Engineer: The target is an HTH iclR-type domain-containing protein: MRDILRSVLLSTARSGRTLTYAELAKQLALQPPHTIHRAGLLLEDLMRDQEAKAEPQLASFVVSRARAGLPTPGFFMLMRELGLYDGPDMGTEARELVEDERARCAQWI

The starting nanobody, numbered sequentially, is: EVQLVESGGGVVQPGGSLRLSCAASGFTISDYHMYWYRQAAGIERELIASILSDGSTNYADSVKGRFTISRDNSENTMYLQMNSLRAEDTGLYYCVKEDLSEDFGHPPQDVWGQGTLVTVSS

Predicted structure:
């Protein structure tokens, strides 16, 4: 599952687009119930793996439909836990973090 | 206030049919993934049918070909048509609205109806 998740997000990053958590769950072919929640848990697993490998965060391309193109608060909470960010989960600082991380992914790919 | 009210349960002979209804209020049923679960005595709840927001449906093998999930968006109501009923189908049937919250720090908080009892007996 981690390899499939990584592949979907690499394709997304190369296209210059984003996915919602619901769209990610669908592309992972997760079967009901709770596919969005399970997709979120898989993303958190990938985030820890990428931090351990000093890779930029592909999870920055997955966004909440309700947050104007930002990831969920859980993304920012984990980024803080991993020592990669110390700011809020909304506003200019959060948007800059996400844009910077997407740019790092584009250079890294 | 989000509420789900099931109806249509009852006593039926083997081979008979029932149609269960789930009237939803406080939300638009077509925006969510909706489920029917059943629970027989002494057994864990079993997911038996789903209708996703996009209209796609899935069934447990135990009911496939006999049960049909559907919804009427104008009535904000979900249905379960149950045909060729067997004694094994006896149980309490629940309508469930999946929590689509993107707050991954907490378990999903699905909304459940009170259930409607189906008894298949000779």
């Amino acid at each position: 599952m981690r390899d499939i998740l990584r592949s979907v997000l690499l394709s997304t990053a190369r296209s210059g687009r984003t996915l919602t958590y619901a769209e990610l769950a669908k592309q992972l072919a997760l079967q009901p119930p709770h596919t969005i929640h399970r997709a979120g848990l898989l993303l958190e697993d990938l985030m820890r793996d990428q931090e351990a490998k000093a890779e930029p965060q592909l999870a920055s391309f997955v966004v909440s439909r309700a947050r104007a193109g930002l990831p969920t608060p859980g993304f920012f909470m984990l980024m803080r836990e991993l020592g990669l960010y110390d700011g809020p989960d909304m506003g200019t600082e959060a948007r800059e973090l996400v844009e910077d991380e997407r740019a790092r992914c584009a250079q890294w790919i | 206030e989000v509420q789900l009210v099931e109806s249509g349960g009852g006593v039926v002979q083997p081979g008979g049919s029932l149609r269960l209804s789930c009237a939803a209020s406080g939300f638009t049923i077509s925006d969510y993934h909706m489920y029917w679960y059943r629970q027989a005595a002494g057994i864990e709840r079993e997911l038996i049918a789903s209708i996703l927001s996009d209209g796609s449906t899935n069934y447990a093998d135990s009911v496939k070909g006999r049960f049909t999930i559907s919804r009427d968006n104008s009535e904000n109501t979900m249905y379960l048509q149950m045909n060729s009923l067997r004694a094994e189908d006896t149980g309490l049937y629940y309508c469930v609205k999946e929590d689509l919250s993107e707050d991954f720090g907490h378990p999903p908080q699905d909304v459940w109806g009170q259930g409607t009892l189906v008894t298949v007996s000779s």

Analyst: Every structure and outcome here reflects a computed view of the interface rather than a laboratory measurement.

Engineer: What happens on changing binder phenylalanine 104 to leucine and proline 108 to asparagine, both in CDR3?

Analyst: Phe104 rests against target Tyr21, Ile36, His37 and Gly40, and Pro108 against target His34 and His37. The pair is predicted to destabilize the complex, and no reliable pose emerges. Losing either the aromatic surface or proline's rigidity could be responsible.

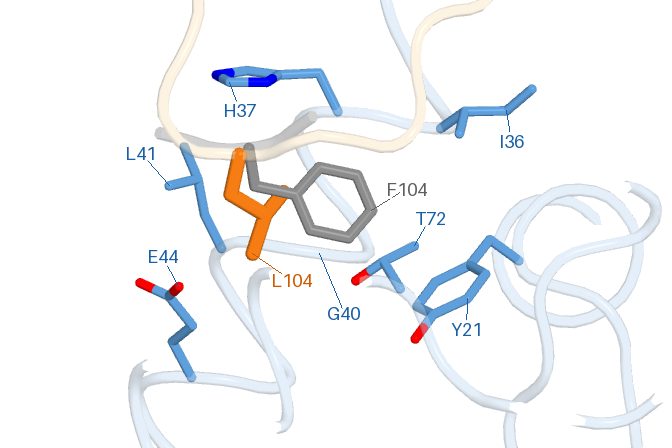
Phenylalanine 104 to leucine, with the old side chain gray, the new one orange and target residues including Tyr21, Ile36 and His37 blue. Only one of the repeated predictions is pictured each time, with dashes for its possible hydrogen bonds; a bond that most other predictions lack is treated as absent in the text.

Engineer: And phenylalanine 104 to asparagine alone?

Analyst: Replacing that same ring is computed to be strongly unfavorable. The pose is again uncertain, but a small polar amide probably suits this largely nonpolar patch poorly. The starting design stays the running best.

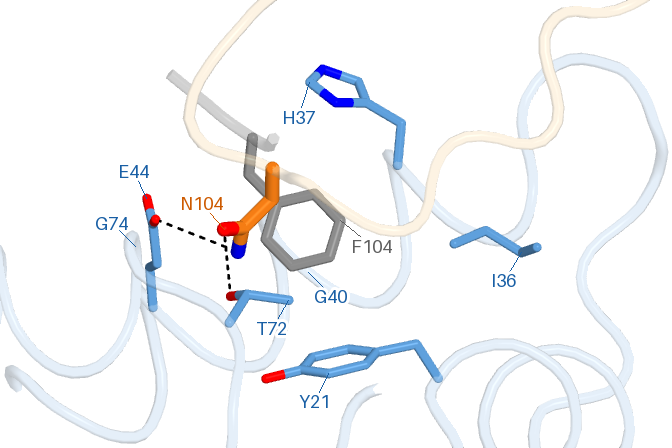
Phenylalanine 104 to asparagine, near target Tyr21, Ile36, His37 and Gly40.

Engineer: What about asparagine 58 to tyrosine, in CDR2?

Analyst: Asn58 only grazes target Gln31. The change is predicted to stabilize the complex and is carried forward. Tyr58 lies against target Gln31 and Pro32, plausibly because its ring reaches farther and offers proline a flat face.

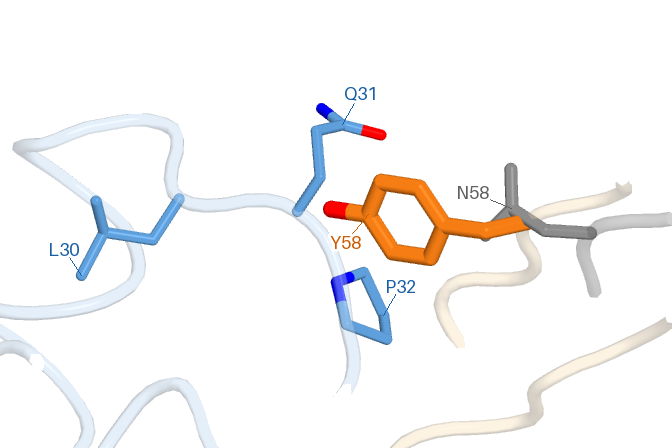
Asparagine 58 to tyrosine, beside target Leu30, Gln31 and Pro32.

Engineer: How does aspartate 110 to histidine fare in CDR3?

Analyst: Asp110 touches target His34 and hydrogen-bonds to it. This design is computed to be highly unfavorable. His110 keeps both interactions, though binder Glu98 stops packing against His34. The contacts hardly explain so large an effect; the negative charge may matter.

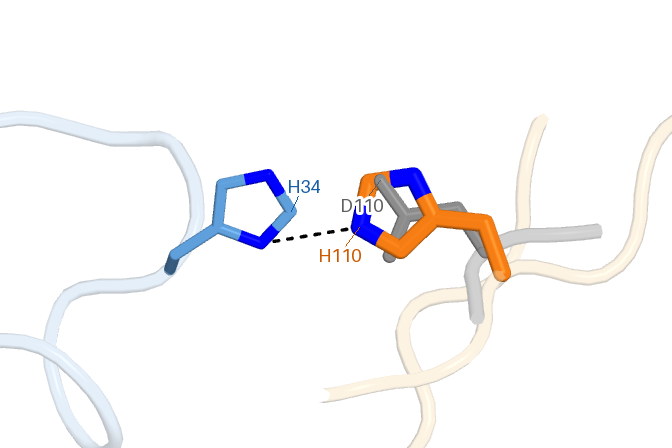
Aspartate 110 to histidine, with target His34.

Engineer: In the same loop, glutamate 98 to serine?

Analyst: Glu98 sits against target His34 and hydrogen-bonds to its backbone. Serine is predicted to destabilize the complex greatly. Without a dependable pose, I can only suggest that it lacks the reach or charge needed here.

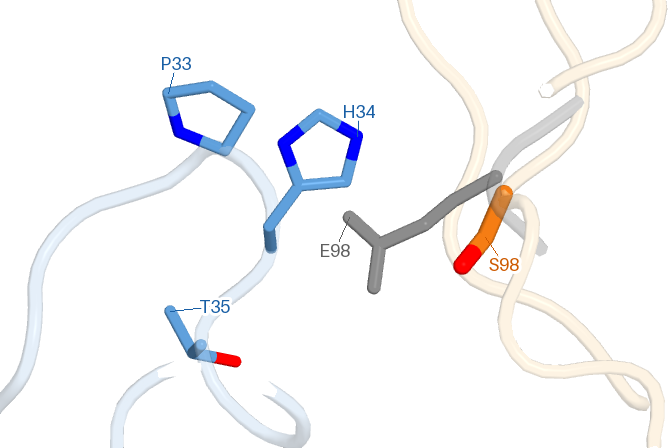
Glutamate 98 to serine, overlaid on the earlier pose near target Pro33, His34 and Thr35.

Engineer: What does serine 50 to arginine do in CDR2?

Analyst: Ser50 contacts target Pro32, and replacing it is computed to be unfavorable. Arg50 keeps that contact, while binder Leu52 and Glu98 pick up target Pro32 and Pro33, respectively. However, framework Leu47 loses both prolines, and binder Asp54 loses its salt bridge to target Lys26. The long side chain may crowd its neighbors.

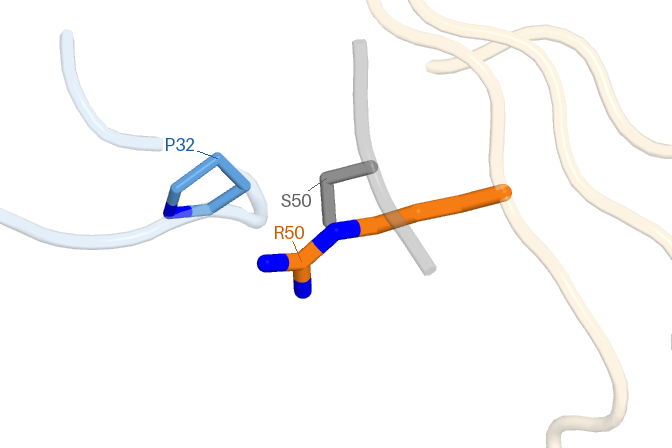
Serine 50 to arginine, next to target Pro32.

Engineer: Suppose we change tyrosine 58 to arginine.

Analyst: Giving up the ring on target Gln31 and Pro32 is predicted to destabilize the complex severely. Arg58 finds no lasting partner. Binder Leu47 and Ser50 leave the target prolines, although Leu52 and Glu98 gain contact there. A flexible, charged chain seems a poor substitute for the ring.

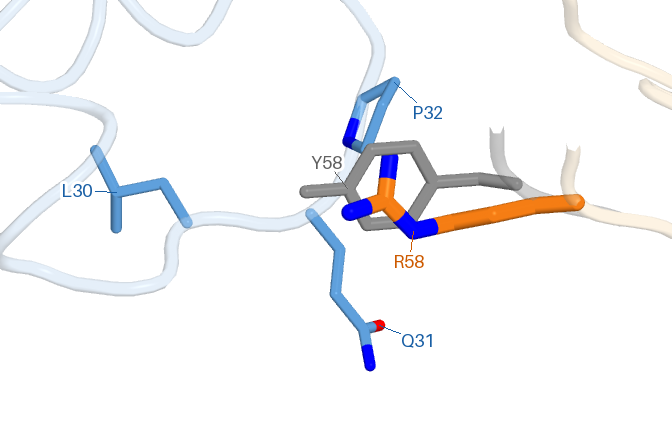
Tyrosine 58 to arginine, near target Leu30, Gln31 and Pro32.

Engineer: What about isoleucine 29 to leucine in CDR1, with tyrosine 58 to asparagine?

Analyst: Ile29 makes no consistent target contact, whereas Tyr58 covers target Gln31 and Pro32. The combination is computed to be unfavorable. Leu29 stays unengaged and Asn58 merely brushes those residues. Given tyrosine's earlier benefit, its removal is the likelier cause.

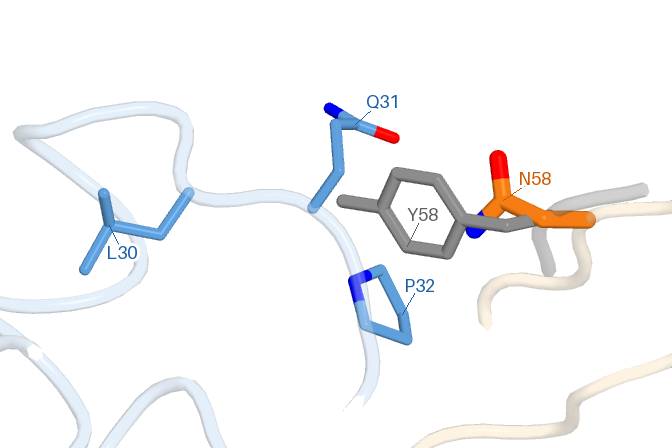
Tyrosine 58 to asparagine, beside target Leu30, Gln31 and Pro32.

Engineer: And serine 53 to phenylalanine, in CDR2?

Analyst: Ser53 has no regular partner on the target. Phenylalanine is computed to be favorable and joins Tyr58 in the running best. It reaches target Ala22, Ile36 and Arg65, and binder His33 also settles against Ile36. Covering more nonpolar surface probably helps.

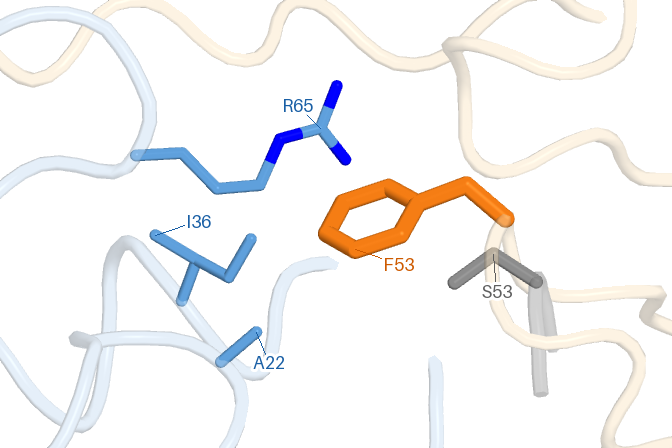
Serine 53 to phenylalanine, with target Ala22, Ile36 and Arg65.

Engineer: What follows from glutamate 102 to arginine, in CDR3?

Analyst: Glu102 contacts target Tyr21, Ser64 and Thr72, hydrogen-bonding to the serine. Reversing the charge is predicted to destabilize the complex. Arg102 meets target Tyr21, Ile36 and Thr72, but the hydrogen bond disappears and binder Phe104 loses Ile36. Arginine may compete with that ring for space.

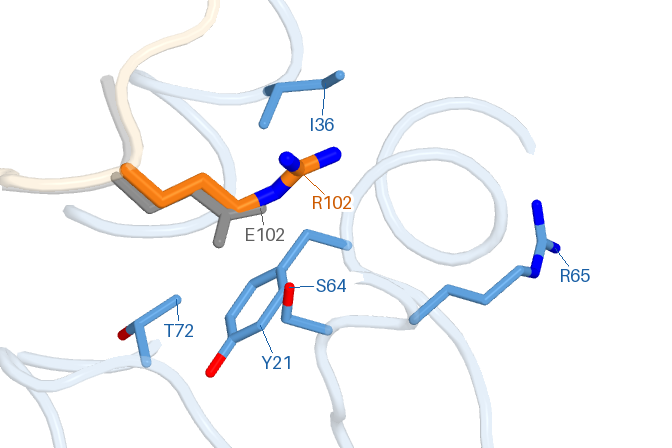
Glutamate 102 to arginine, among target Tyr21, Ile36, Ser64 and Thr72.

Engineer: Take aspartate 31 to proline in CDR1, together with phenylalanine 53 to histidine.

Analyst: Asp31 skims target Arg65, while Phe53 lies on target Ala22, Ile36 and Arg65. Together the changes are computed to be very unfavorable. Neither new residue holds a target contact. Histidine may be too polar, or proline may distort CDR1; this design cannot separate the two.

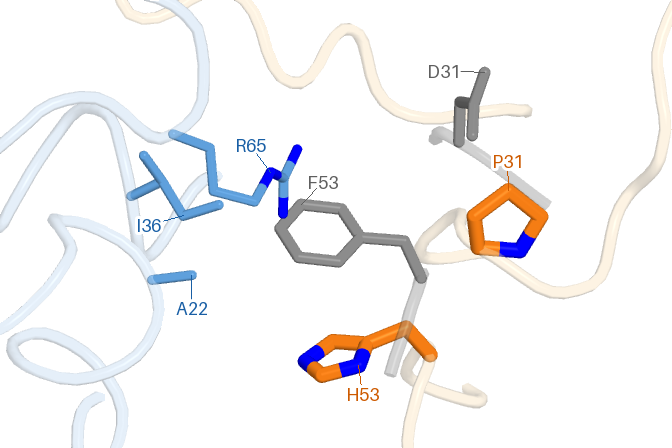
Phenylalanine 53 to histidine and aspartate 31 to proline, near target Ala22, Ile36 and Arg65.

Engineer: How about leucine 52 to tryptophan, in CDR2?

Analyst: Leu52 only just reaches target Pro32. Tryptophan is predicted to destabilize the complex. It contacts target Lys26 and Thr35, but binder Glu98 loses its hydrogen bond to the target His34 backbone. Accommodating the bulky ring may shift the surrounding interface.

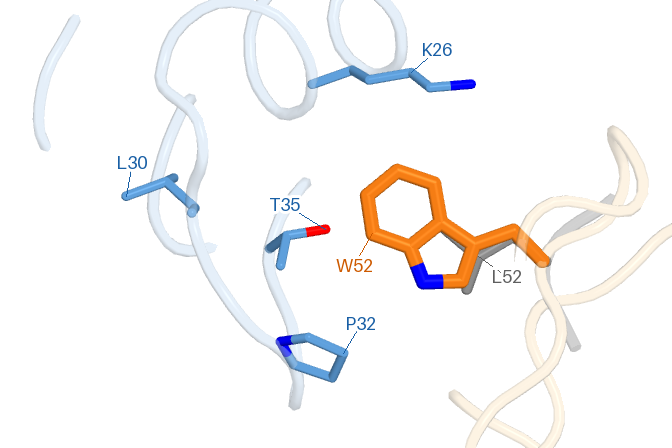
Leucine 52 to tryptophan, with target Lys26, Pro32 and Thr35.

Engineer: What does glutamate 98 to aspartate do?

Analyst: Glu98 packs against target His34 and bonds to its backbone. Shortening it is predicted to stabilize the complex, giving a new running best. Asp98 still touches His34, without the bond. Binder Leu100 gains target Ile36, and binder Ser101 and Asp103 form backbone hydrogen bonds with target His37, while binder Phe104 leaves target Tyr21, Ile36 and His37. The shorter acid seems to let CDR3 settle differently.

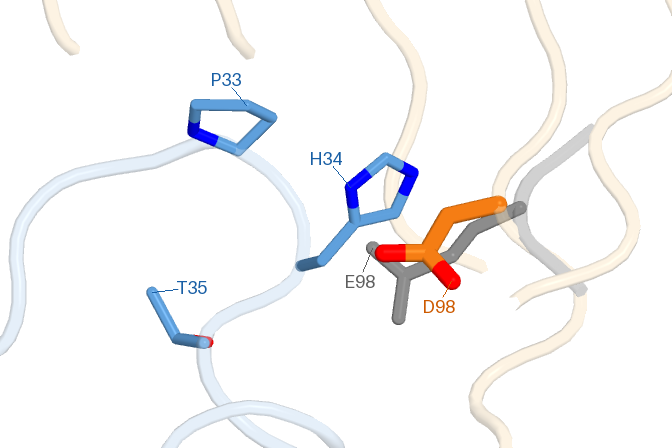
Glutamate 98 to aspartate, beside target Pro33, His34 and Thr35.

Engineer: And serine 101 to tyrosine, further along CDR3?

Analyst: Ser101 bonds backbone to backbone with target His37. The change is computed to be about neutral and is not kept. Tyr101 leans on His37, and binder Ser56 and Asp103 gain hydrogen bonds to target Lys26 and Thr72, respectively. Binder Phe104 loses target Gly40, and binder His106 its bond to His37, so gains and losses may cancel.

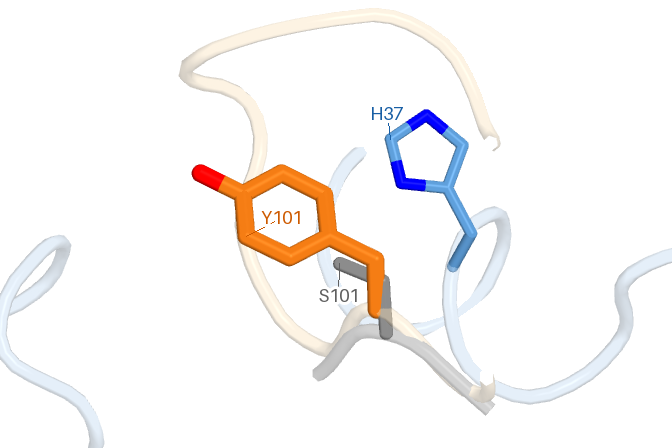
Serine 101 to tyrosine, next to target His37.

Engineer: What about proline 107 to isoleucine, in the same loop?

Analyst: Pro107 lightly brushes target His37. Predicted stability is essentially unchanged, and proline stays. Ile107 has no persistent contact. Binder Ser101 and Asp103 lose their bonds to His37, perhaps offset by binder Ser56 bonding to target Lys26 and binder Phe104 reaching target Leu43.

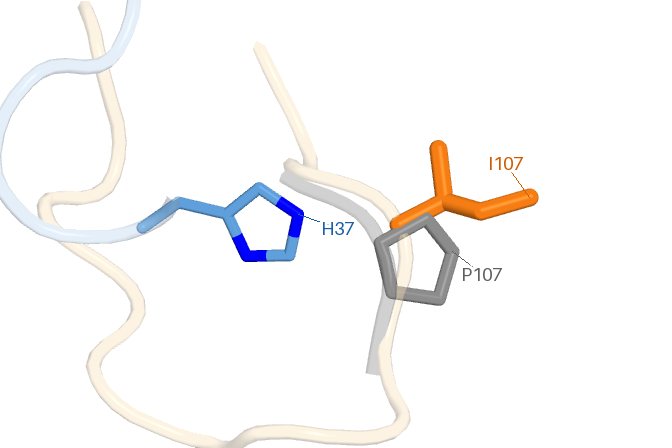
Proline 107 to isoleucine, near target His37.

Engineer: How does leucine 52 to methionine compare?

Analyst: Leu52 makes glancing contact with target Pro32. Methionine is computed to be roughly neutral, so the running best stands. It rests more fully on Pro32, apparently to little benefit.

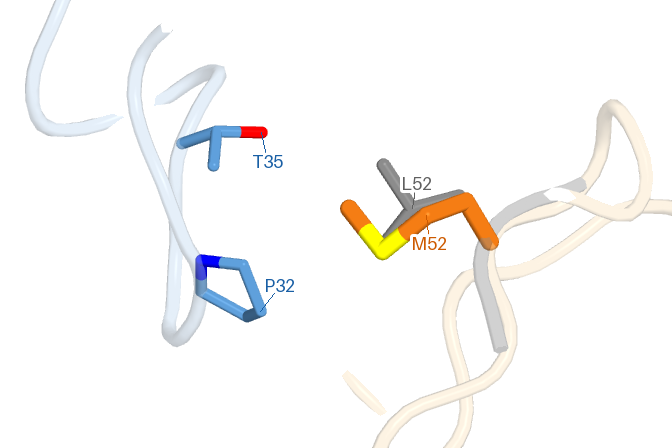
Leucine 52 to methionine, with target Pro32 and Thr35.

Engineer: What does tyrosine 58 to arginine do in this background?

Analyst: Tyr58 still covers target Gln31 and Pro32. The change is predicted to destabilize the complex sharply. The binder adopts a different pose, where Arg58 forms a salt bridge with target Glu44, touches target Met77 and sits near the like-charged target Arg48. The new bridge apparently cannot make up for the lost arrangement.

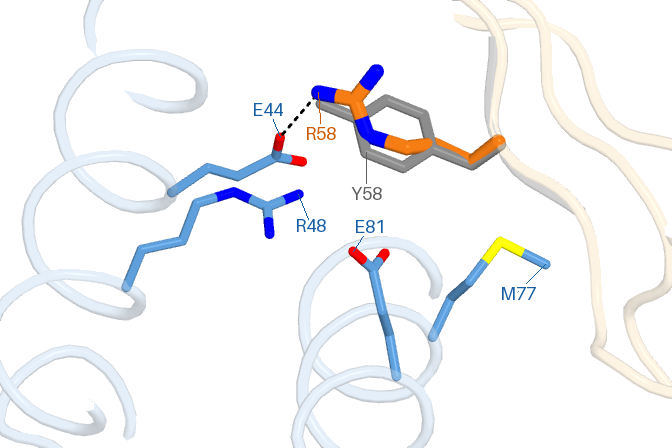
Tyrosine 58 to arginine, with the old binder overlaid on the new pose near target Glu44, Arg48 and Met77.

Engineer: Consider glutamate 102 to glycine with glycine 105 to alanine, both in CDR3.

Analyst: Glu102 now contacts target Tyr21, Ile36 and Ser64, bonding to the serine, and Gly105 grazes target Met77. The pair is computed to be favorable and is carried forward. Gly102 only skims the target, while Ala105 rests on Met77. Binder Asp103 gains target Thr72 but loses its bond to target His37. Glycine's flexibility or alanine's added methyl could help, but neither is tested alone.

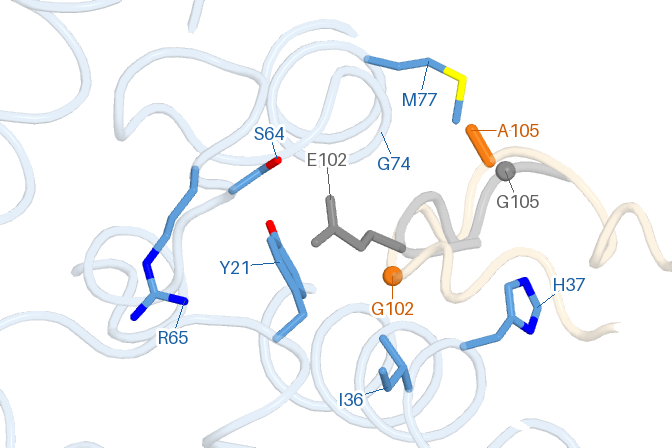
Glutamate 102 to glycine and glycine 105 to alanine, with target Tyr21, Ile36, Ser64 and Met77.

Engineer: And phenylalanine 53 to arginine with proline 107 to histidine?

Analyst: By now Phe53 only brushes target Ala22 and Ile36, and Pro107 target His37. This design is predicted to destabilize the complex greatly, and it yields no trustworthy pose. Such light contacts don't explain the loss, though reduced nonpolar cover or loop rigidity might.

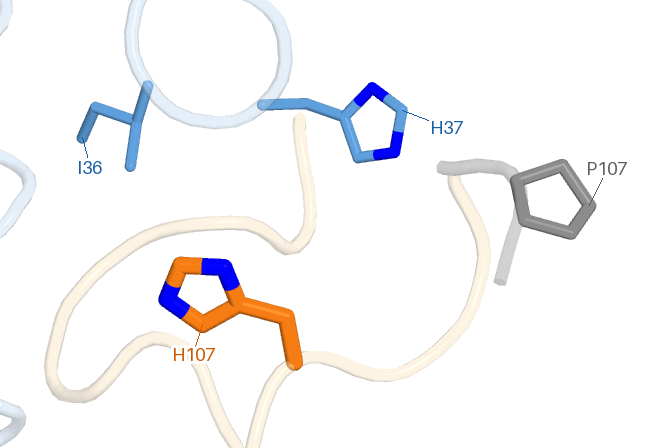
Proline 107 to histidine, overlaid on the earlier pose near target Ile36 and His37.

Engineer: Which design comes out best overall?

Analyst: The one combining Phe53, Tyr58, Asp98, Gly102 and Ala105. It is computed to be far more favorable than the start, with a confidently predicted interface: EVQLVESGGGVVQPGGSLRLSCAASGFTISDYHMYWYRQAAGIERELIASILFDGSTYYADSVKGRFTISRDNSENTMYLQMNSLRAEDTGLYYCVKDDLSGDFAHPPQDVWGQGTLVTVSS

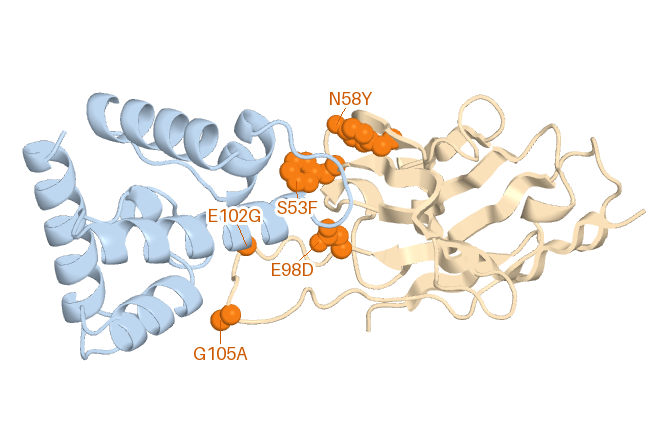
The whole final complex, with the target pale blue, the binder pale orange and side chains that differ from the start as orange spheres.

Engineer: So what does this target want from a binder?

Analyst: The predictions favor covering target Gln31, Pro32 and Pro33 with an aromatic Tyr58, supported by binder Tyr35, Leu47, Leu52 and a small Ser50, while binder Asp54 pairs with target Lys26. Near target His34 they favor short acids at binder positions 98 and 110, although Asp98 is not among the final design's main contacts. Around target Ile36 they favor packing from binder His33 and Leu100, with a nonpolar ring at 53 nearby.

In the modelled CDR3, the backbones of Ser101 and His106 bond to target His37, with Pro108 alongside. Binder Phe104 ends up among target Gly40, Leu41, Glu44, Met47, Gly74, Phe75 and Leu78, a site that appears to suit a large aromatic. The small Gly102 and Ala105 are favored as a pair.

The predictions argue against arginine at binder positions 50, 58 or 102, tryptophan at 52, asparagine at 104, and giving up the acid at 98 or 110. An added contact seems worthwhile only when it costs little elsewhere in the interface.